# Side-chain swaps in a nanobody against a Bacillus acetyltransferase

Our target is ribosomal-protein-serine acetyltransferase from Bacillus, possibly just one domain of it.

The target sequence: MTFQHRIGNIGYWIGEDAQGQGIVTKTVKCMTFAFAPEVDGFEIFCPVGHVRSERVAMKAGFQLDPNYQPKPAAAFLLKRYIRKLNH

The starting nanobody, numbered sequentially along the chain: QVQLQESGGGLVQAGGSLRLSCAASGRTSSLKRMGWYRQAPGKERELVATIVLDILTIYADSVRGRFTIARDNAKNTVYLQMNSLNPEDTAVYYCNAHTGLLPNSPGDEYWGQGTQVTVSS

Predicted starting complex, target first:
Amino acid sequence: MTFQHRIGNIGYWIGEDAQGQGIVTKTVKCMTFAFAPEVDGFEIFCPVGHVRSERVAMKAGFQLDPNYQPKPAAAFLLKRYIRKLNH
Amino acid sequence: QVQLQESGGGLVQAGGSLRLSCAASGRTSSLKRMGWYRQAPGKERELVATIVLDILTIYADSVRGRFTIARDNAKNTVYLQMNSLNPEDTAVYYCNAHTGLLPNSPGDEYWGQGTQVTVSS
Repeated sequence: MTFQHRIGNIGYWIGEDAQGQGIVTKTVKCMTFAFAPEVDGFEIFCPVGHVRSERVAMKAGFQLDPNYQPKPAAAFLLKRYIRKLNH
Repeated sequence: QVQLQESGGGLVQAGGSLRLSCAASGRTSSLKRMGWYRQAPGKERELVATIVLDILTIYADSVRGRFTIARDNAKNTVYLQMNSLNPEDTAVYYCNAHTGLLPNSPGDEYWGQGTQVTVSS
């Protein structure tokens, strides 16, 4: 049996900053808890210097991926935050 | 009741691109998750990509970086942009939708009839 590794990407969350940072963090935690059985981990991409999105990622238990290589020709630089799951 | 209609499949050369569409009709406001599965001959159906609301996307590792799922809520349509296709992507691609937001939530599941994607070498 071949294992397929899956990573959940959480992307639209940043656009809802107007709803308050605590609500966004709680929703990220809820989504990661509910979908943990479906994936091997989660990732969030944050624009460099976007402190609010980085803070959400850290509060939700994500860690900066020091090995992430930004995509060539990107309009702006991103940081990758990851949370690996132990299954 | 919801109906799902796929389109955009076909024959393409390796390295090429296709864009699949899945239009939902009926009680579409109840759909919380939509996505794509595929089944190659002699293999089991496998997840390709899913999108939960407009927040969480999940991709099979074999398609990460090549395929992109996107949802247009105004049109009740989900898209799968498939780039850098290779012959191992050859399969019938099925649209899937759920009314439940979370895994194991009560709700209904819907499937399309499938669209063939064939990638020639």

Every structure and outcome here is a model's prediction, and experiments might tell a different story.

## Trial 1: L101E

We begin with L101E, which is predicted to make the binder hold the target more loosely. In the starting design, our reference, L101 in CDR3 just grazes F35 on a target helix. With glutamate there, the model cannot place the binder reliably. Perhaps a charge is unwelcome so near an aromatic surface.

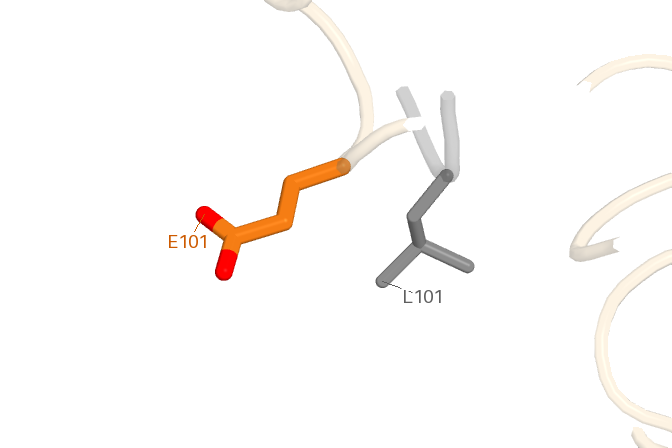
L101E laid onto the earlier pose, with the old side chain gray, the new one orange and no target residue (blue in these close-ups) near enough to draw. Each close-up shows one of several predicted models, with close polar atoms joined by dashes; a bond that most other predictions lack is treated as absent in the text.

## Trial 2: D54N

Modelled with the target, the D54N variant seems no different as a binder. D54 in CDR2 has no consistent partner, and asparagine only brushes the target's G11. This charge apparently matters little, and we keep the reference.

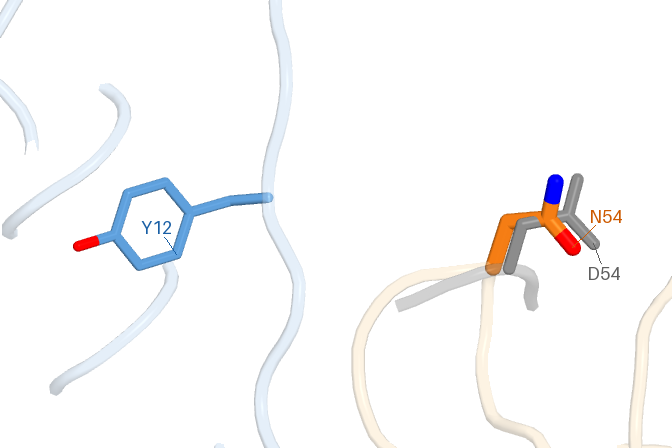
D54N with the target's Y12.

## Trial 3: D54N and L101F

Together, D54N and L101F are expected to keep about the affinity of the reference. N54 again skims the target's G11, while position 101 goes from grazing the target's F35 to resting against its M31. Ring and methionine are a natural hydrophobic match, but the binder's L47 loses its contact with the target's R6. Neither swap is kept.

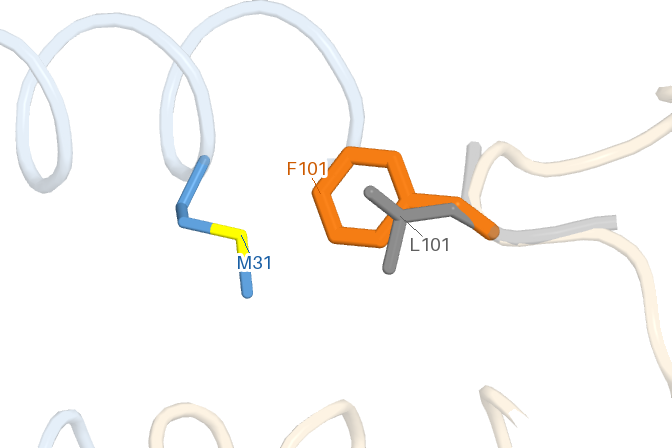
L101F with the target's M31.

## Trial 4: L56G and I58N

With L56G and I58N, predicted binding goes down. Both sit in CDR2, where L56 nestles among the target's G8, I10, M31, F35 and F42, and I58 lies against its R6 and V39. The variant has no dependable pose. Removing one hydrophobic side chain and making the other polar probably undermines the interface, though we cannot divide the blame.

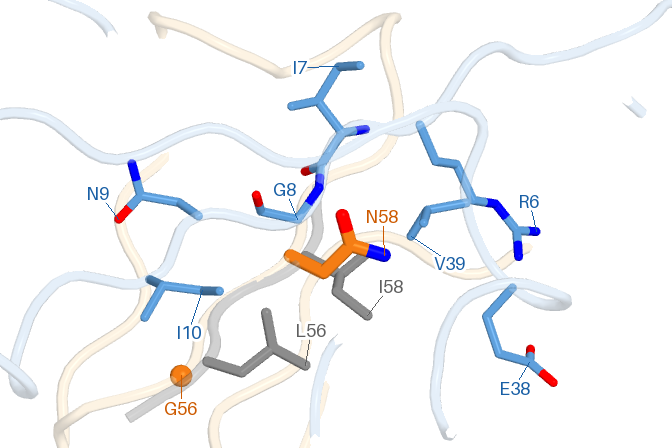
L56G and I58N laid onto the earlier pose, with the target's R6 through I10, E38 and V39.

## Trial 5: L101W and L102F

The CDR3 pair L101W and L102F is predicted to leave the binder better able to bind. Where L101 only grazed the target's F35, tryptophan spreads over C30, M31, A34 and F35. Position 102 trades firm contact with the target's A34 for a light touch on A34 and F35.

Elsewhere, the binder's I55 picks up the target's M31, and I58 picks up F35 as the binder's R33 lets go of it. Larger rings plausibly cover this hydrophobic helix face better, but neither swap can claim the credit alone. Both enter the reference.

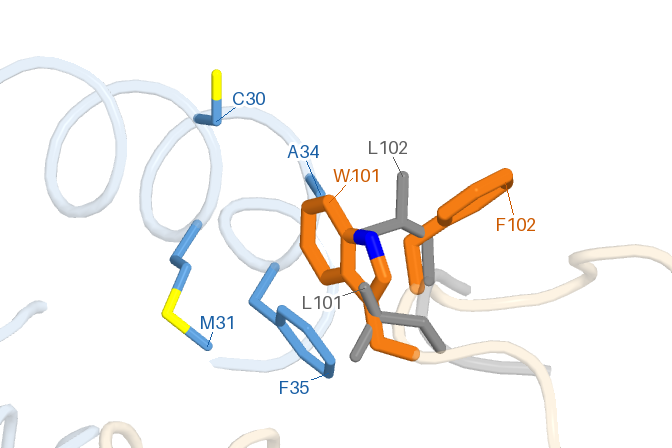
L101W and L102F with the target's C30, M31, A34 and F35.

## Trial 6: I58L

I58L binds the target more loosely in the prediction. The reference's I58 fits against the target's R6, F35 and V39, whereas leucine yields no trustworthy placement. These side chains are isomers, so I would infer that shape matters here, perhaps isoleucine's branch close to the backbone. I58 stays.

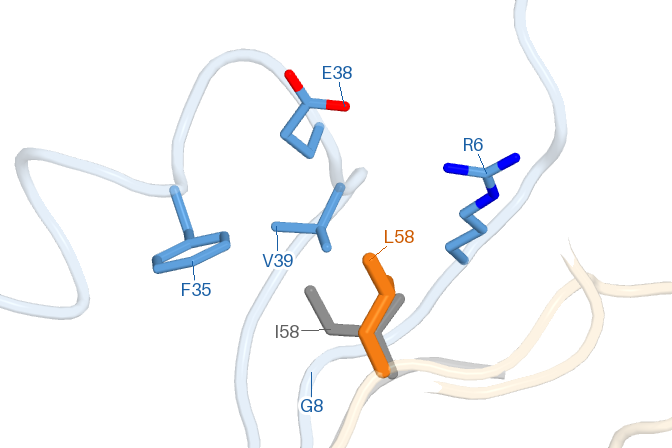
I58L laid onto the earlier pose, with the target's R6, G8, F35, E38 and V39.

## Trial 7: N104L

The modelled N104L variant appears to be a weaker binder. Neither side chain at this CDR3 position makes lasting contact with the target. The binder's F102 gains the target's C30, while its T57 loses a hydrogen bond to the backbone of the target's N9. The cost may be indirect, and the contacts do not settle it. We keep N104.

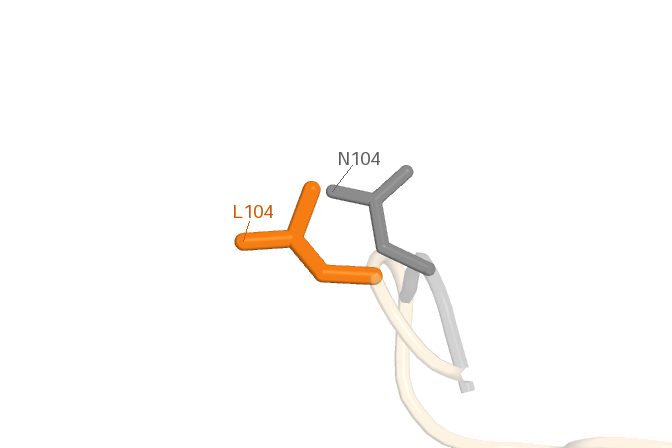
N104L, with no target residue near enough to draw.

## Trial 8: P103E

P103E is expected to gain affinity. Proline at this CDR3 position leans on the target's A34, F35 and E38. Glutamate instead forms a salt bridge with the target's R6 and a backbone hydrogen bond to E38, despite sitting near E38's like charge.

Now look around it. The binder's R33 gains a salt bridge to that same E38, I58 moves into contact with E38, and L47 adds a backbone hydrogen bond to the target's Q4. Some hydrophobic contacts go: binder V52 with target M31, I58 with F35, and W101 with C30. The new charge pairs seem to outweigh those losses, and E103 joins the reference.

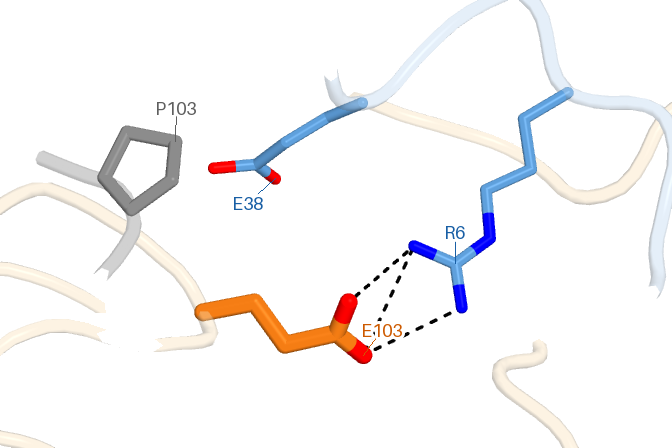
P103E with the target's R6 and E38, the old binder laid onto the new pose.

## Trial 9: I55L

For I55L, predicted binding moves in neither direction. Both residues at this CDR2 position make a backbone hydrogen bond with the target's G11 and lie against its W13 and M31. Either hydrophobic shape seems to serve, and the reference keeps I55.

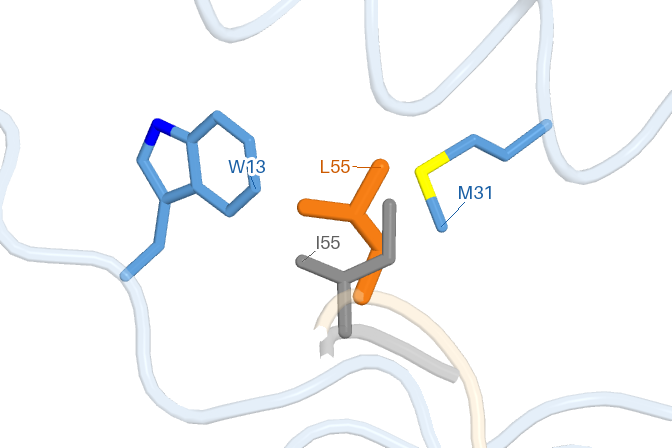
I55L with the target's W13 and M31.

## Trial 10: R33K

R33K is predicted to leave the binder far less able to bind. R33, in CDR1, makes the salt bridge to the target's E38, and with lysine the model finds no convincing complex. Since the charge is unchanged, arginine's reach and its flat, hydrogen-bonding tip may be what counts. R33 stays.

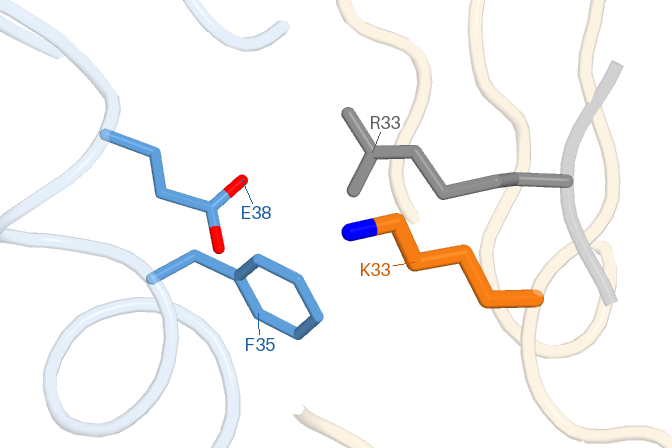
R33K with the target's F35 and E38.

## Trial 11: L56D

L56D is computed to bind far more loosely. L56 sits among the target's G8, M31, F35 and F42, where strands meet helix, and the aspartate variant cannot be placed with any assurance. Burying a carboxylate there would cost it its water and offer no charged partner. This time the swap stands alone, so we have direct evidence for keeping leucine.

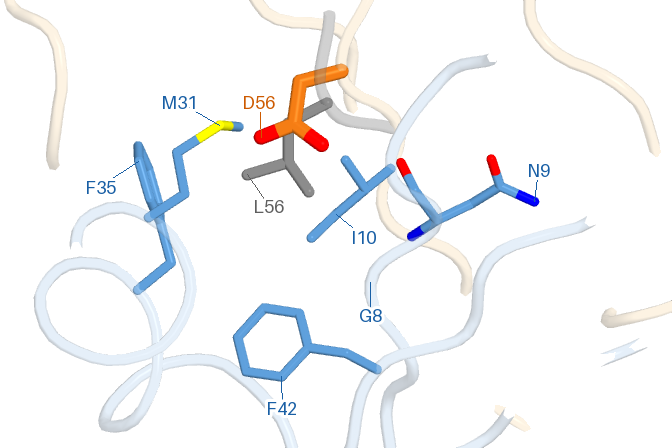
L56D laid onto the earlier pose, with the target's G8, N9, I10, M31, F35 and F42.

## Trial 12: E103S

In the modelled complex, E103S looks like a weaker binder. Serine keeps the backbone hydrogen bond to the target's E38 and removes the clash of like charges. However, the salt bridge to the target's R6 disappears, as does the binder's I58 contact with R6. That suggests the bridge is worth more than the repulsion costs, and we keep E103.

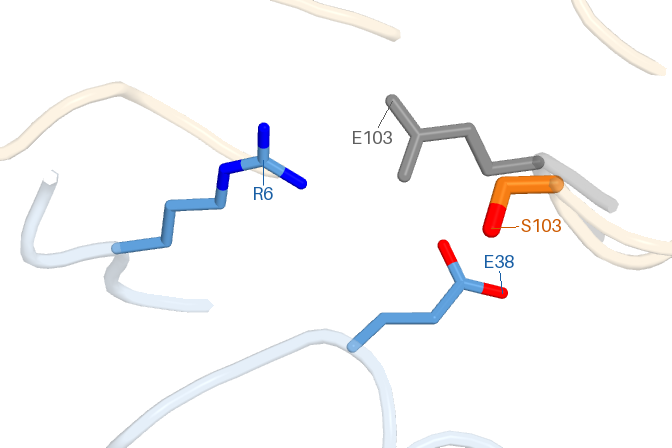
E103S with the target's R6 and E38.

## Trial 13: F102I

F102I is expected to lose affinity. In the current reference, F102 lies firmly against the target's A34 and F35. Isoleucine only skims those residues and E38, although the binder's E103 gains contact with E38. A broad ring probably covers this part of the helix better, so F102 remains.

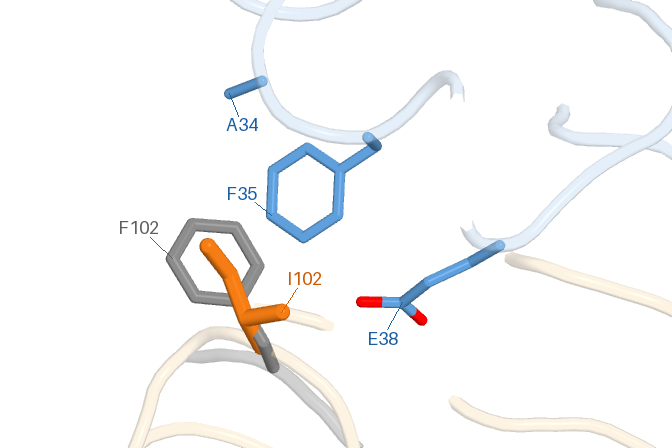
F102I with the target's A34, F35 and E38.

## Trial 14: T57K

With T57K, predicted binding goes up. Yet threonine and lysine at this CDR2 position make the same backbone-to-backbone hydrogen bond with N9, on a target strand. No new partner appears, so the contacts leave the gain unexplained. K57 enters the reference.

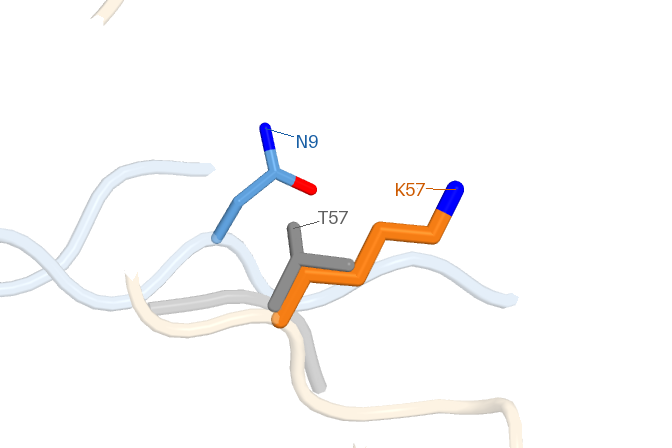
T57K with the target's N9.

## Trial 15: L56A and I58L

L56A with I58L is predicted to leave the binder far less able to bind. In the reference, L56 meets the target's G8, M31, F35 and F42, and I58 meets R6, E38 and V39. The variant has no reliable pose. Alanine likely leaves a cavity, but I58L has already fared worse by itself, so we cannot isolate alanine's share. Neither is kept.

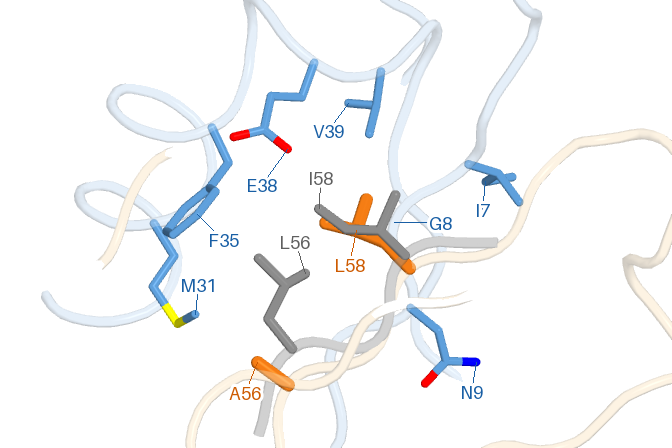
L56A and I58L laid onto the earlier pose, with the target's I7, G8, N9, M31, F35, E38 and V39.

## Trial 16: W101N

W101N is predicted to bind about as tightly as the reference. By now W101 only brushes the target's F35 and E38, and asparagine still brushes F35. The binder's R33 also comes near the like charge of the target's R6. Whatever tryptophan offered earlier, it seems dispensable in this setting, though the reference retains it.

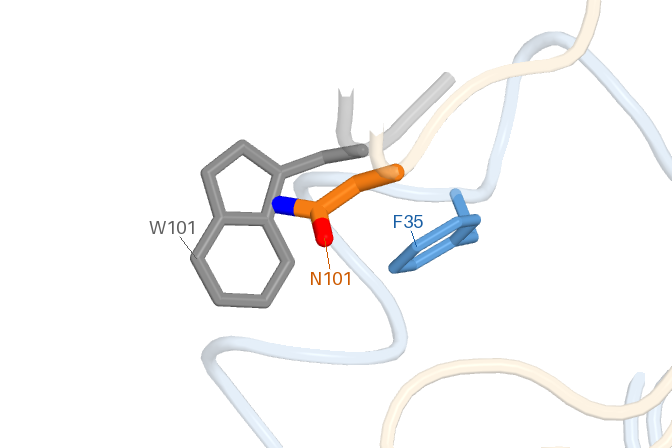
W101N with the target's F35.

## Trial 17: K57E and I58V

Modelled with the target, the variant carrying K57E and I58V appears a far weaker binder. E57 preserves the backbone bond to the target's N9, while the shorter V58 keeps R6 and V39 but loses E38. The binder's F102 picks up E38, and its R64 gains side-chain contact with the target's E43. Either the charge reversal or the smaller side chain could be responsible, and these modest contact changes hardly explain so large a drop. The reference stands.

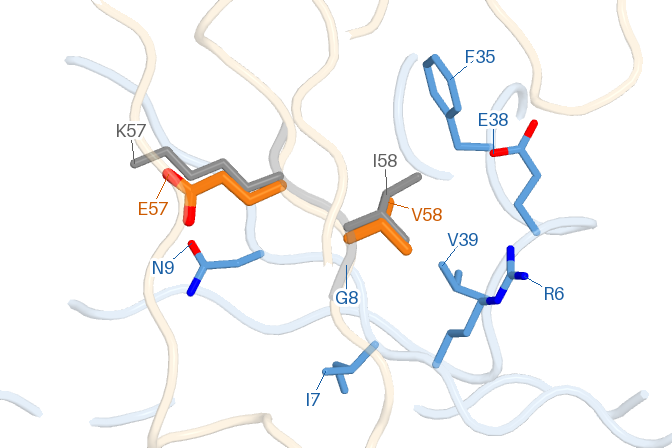
K57E and I58V with the target's R6 through N9, F35, E38 and V39.

## Trial 18: R33K and I55L

R33K with I55L is expected to lose a great deal of affinity. The reference has R33 bridging to the target's E38, and I55 bonded to the backbone of G11 and resting on M31. The variant gives no credible pose. In separate earlier trials I55L changed little and R33K was very costly, so lysine is the likely cause. We keep neither.

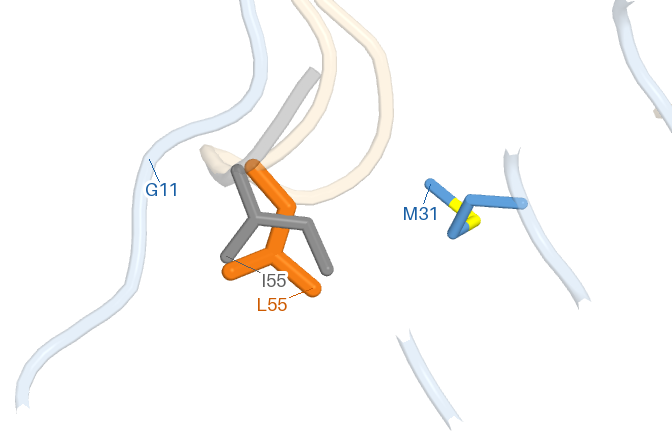
I55L with the target's G11 and M31.

## What this target wants from a binder

The best design overall carries T57K, L101W, L102F and P103E. It is predicted to bind far better than the start, with moderate confidence in the modelled interface.

Here is its sequence: QVQLQESGGGLVQAGGSLRLSCAASGRTSSLKRMGWYRQAPGKERELVATIVLDILKIYADSVRGRFTIARDNAKNTVYLQMNSLNPEDTAVYYCNAHTGWFENSPGDEYWGQGTQVTVSS

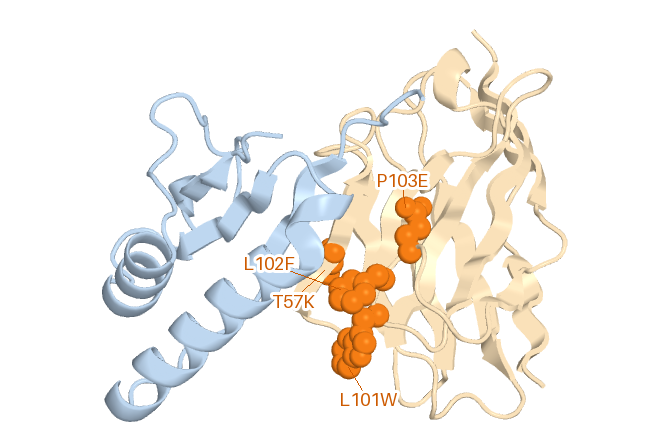
The whole final complex, with the target pale blue, the binder pale orange and side chains that differ from the start as orange spheres.

The predictions favor a CDR2 that runs along a target strand, with backbone hydrogen bonds from binder positions 55, 57 and 59 to the target's G11, N9 and I7. They favor leucine at 56, set against the target's M31, F35 and F42, and isoleucine at 58, against its R6, E38 and V39. Lysine is preferred to threonine at 57, for reasons we cannot see.

On the helix, they favor an aromatic ring at 102 over the target's A34 and F35. They also favor complementary charges: the binder's R33 with the target's E38, and the binder's E103 with the target's R6. In the framework, E46 and L47 bond to the target's Q4, D61 to H5, and R64 pairs with E43, although no trial tests those positions.

There seems to be some freedom at binder positions 54, 55 and 101. The predictions argue against an acid at 56 or 101, a leucine at 104, and serine in place of E103. Above all, they warn us about swaps that look conservative: lysine for R33 and leucine for I58 each lower predicted binding on their own.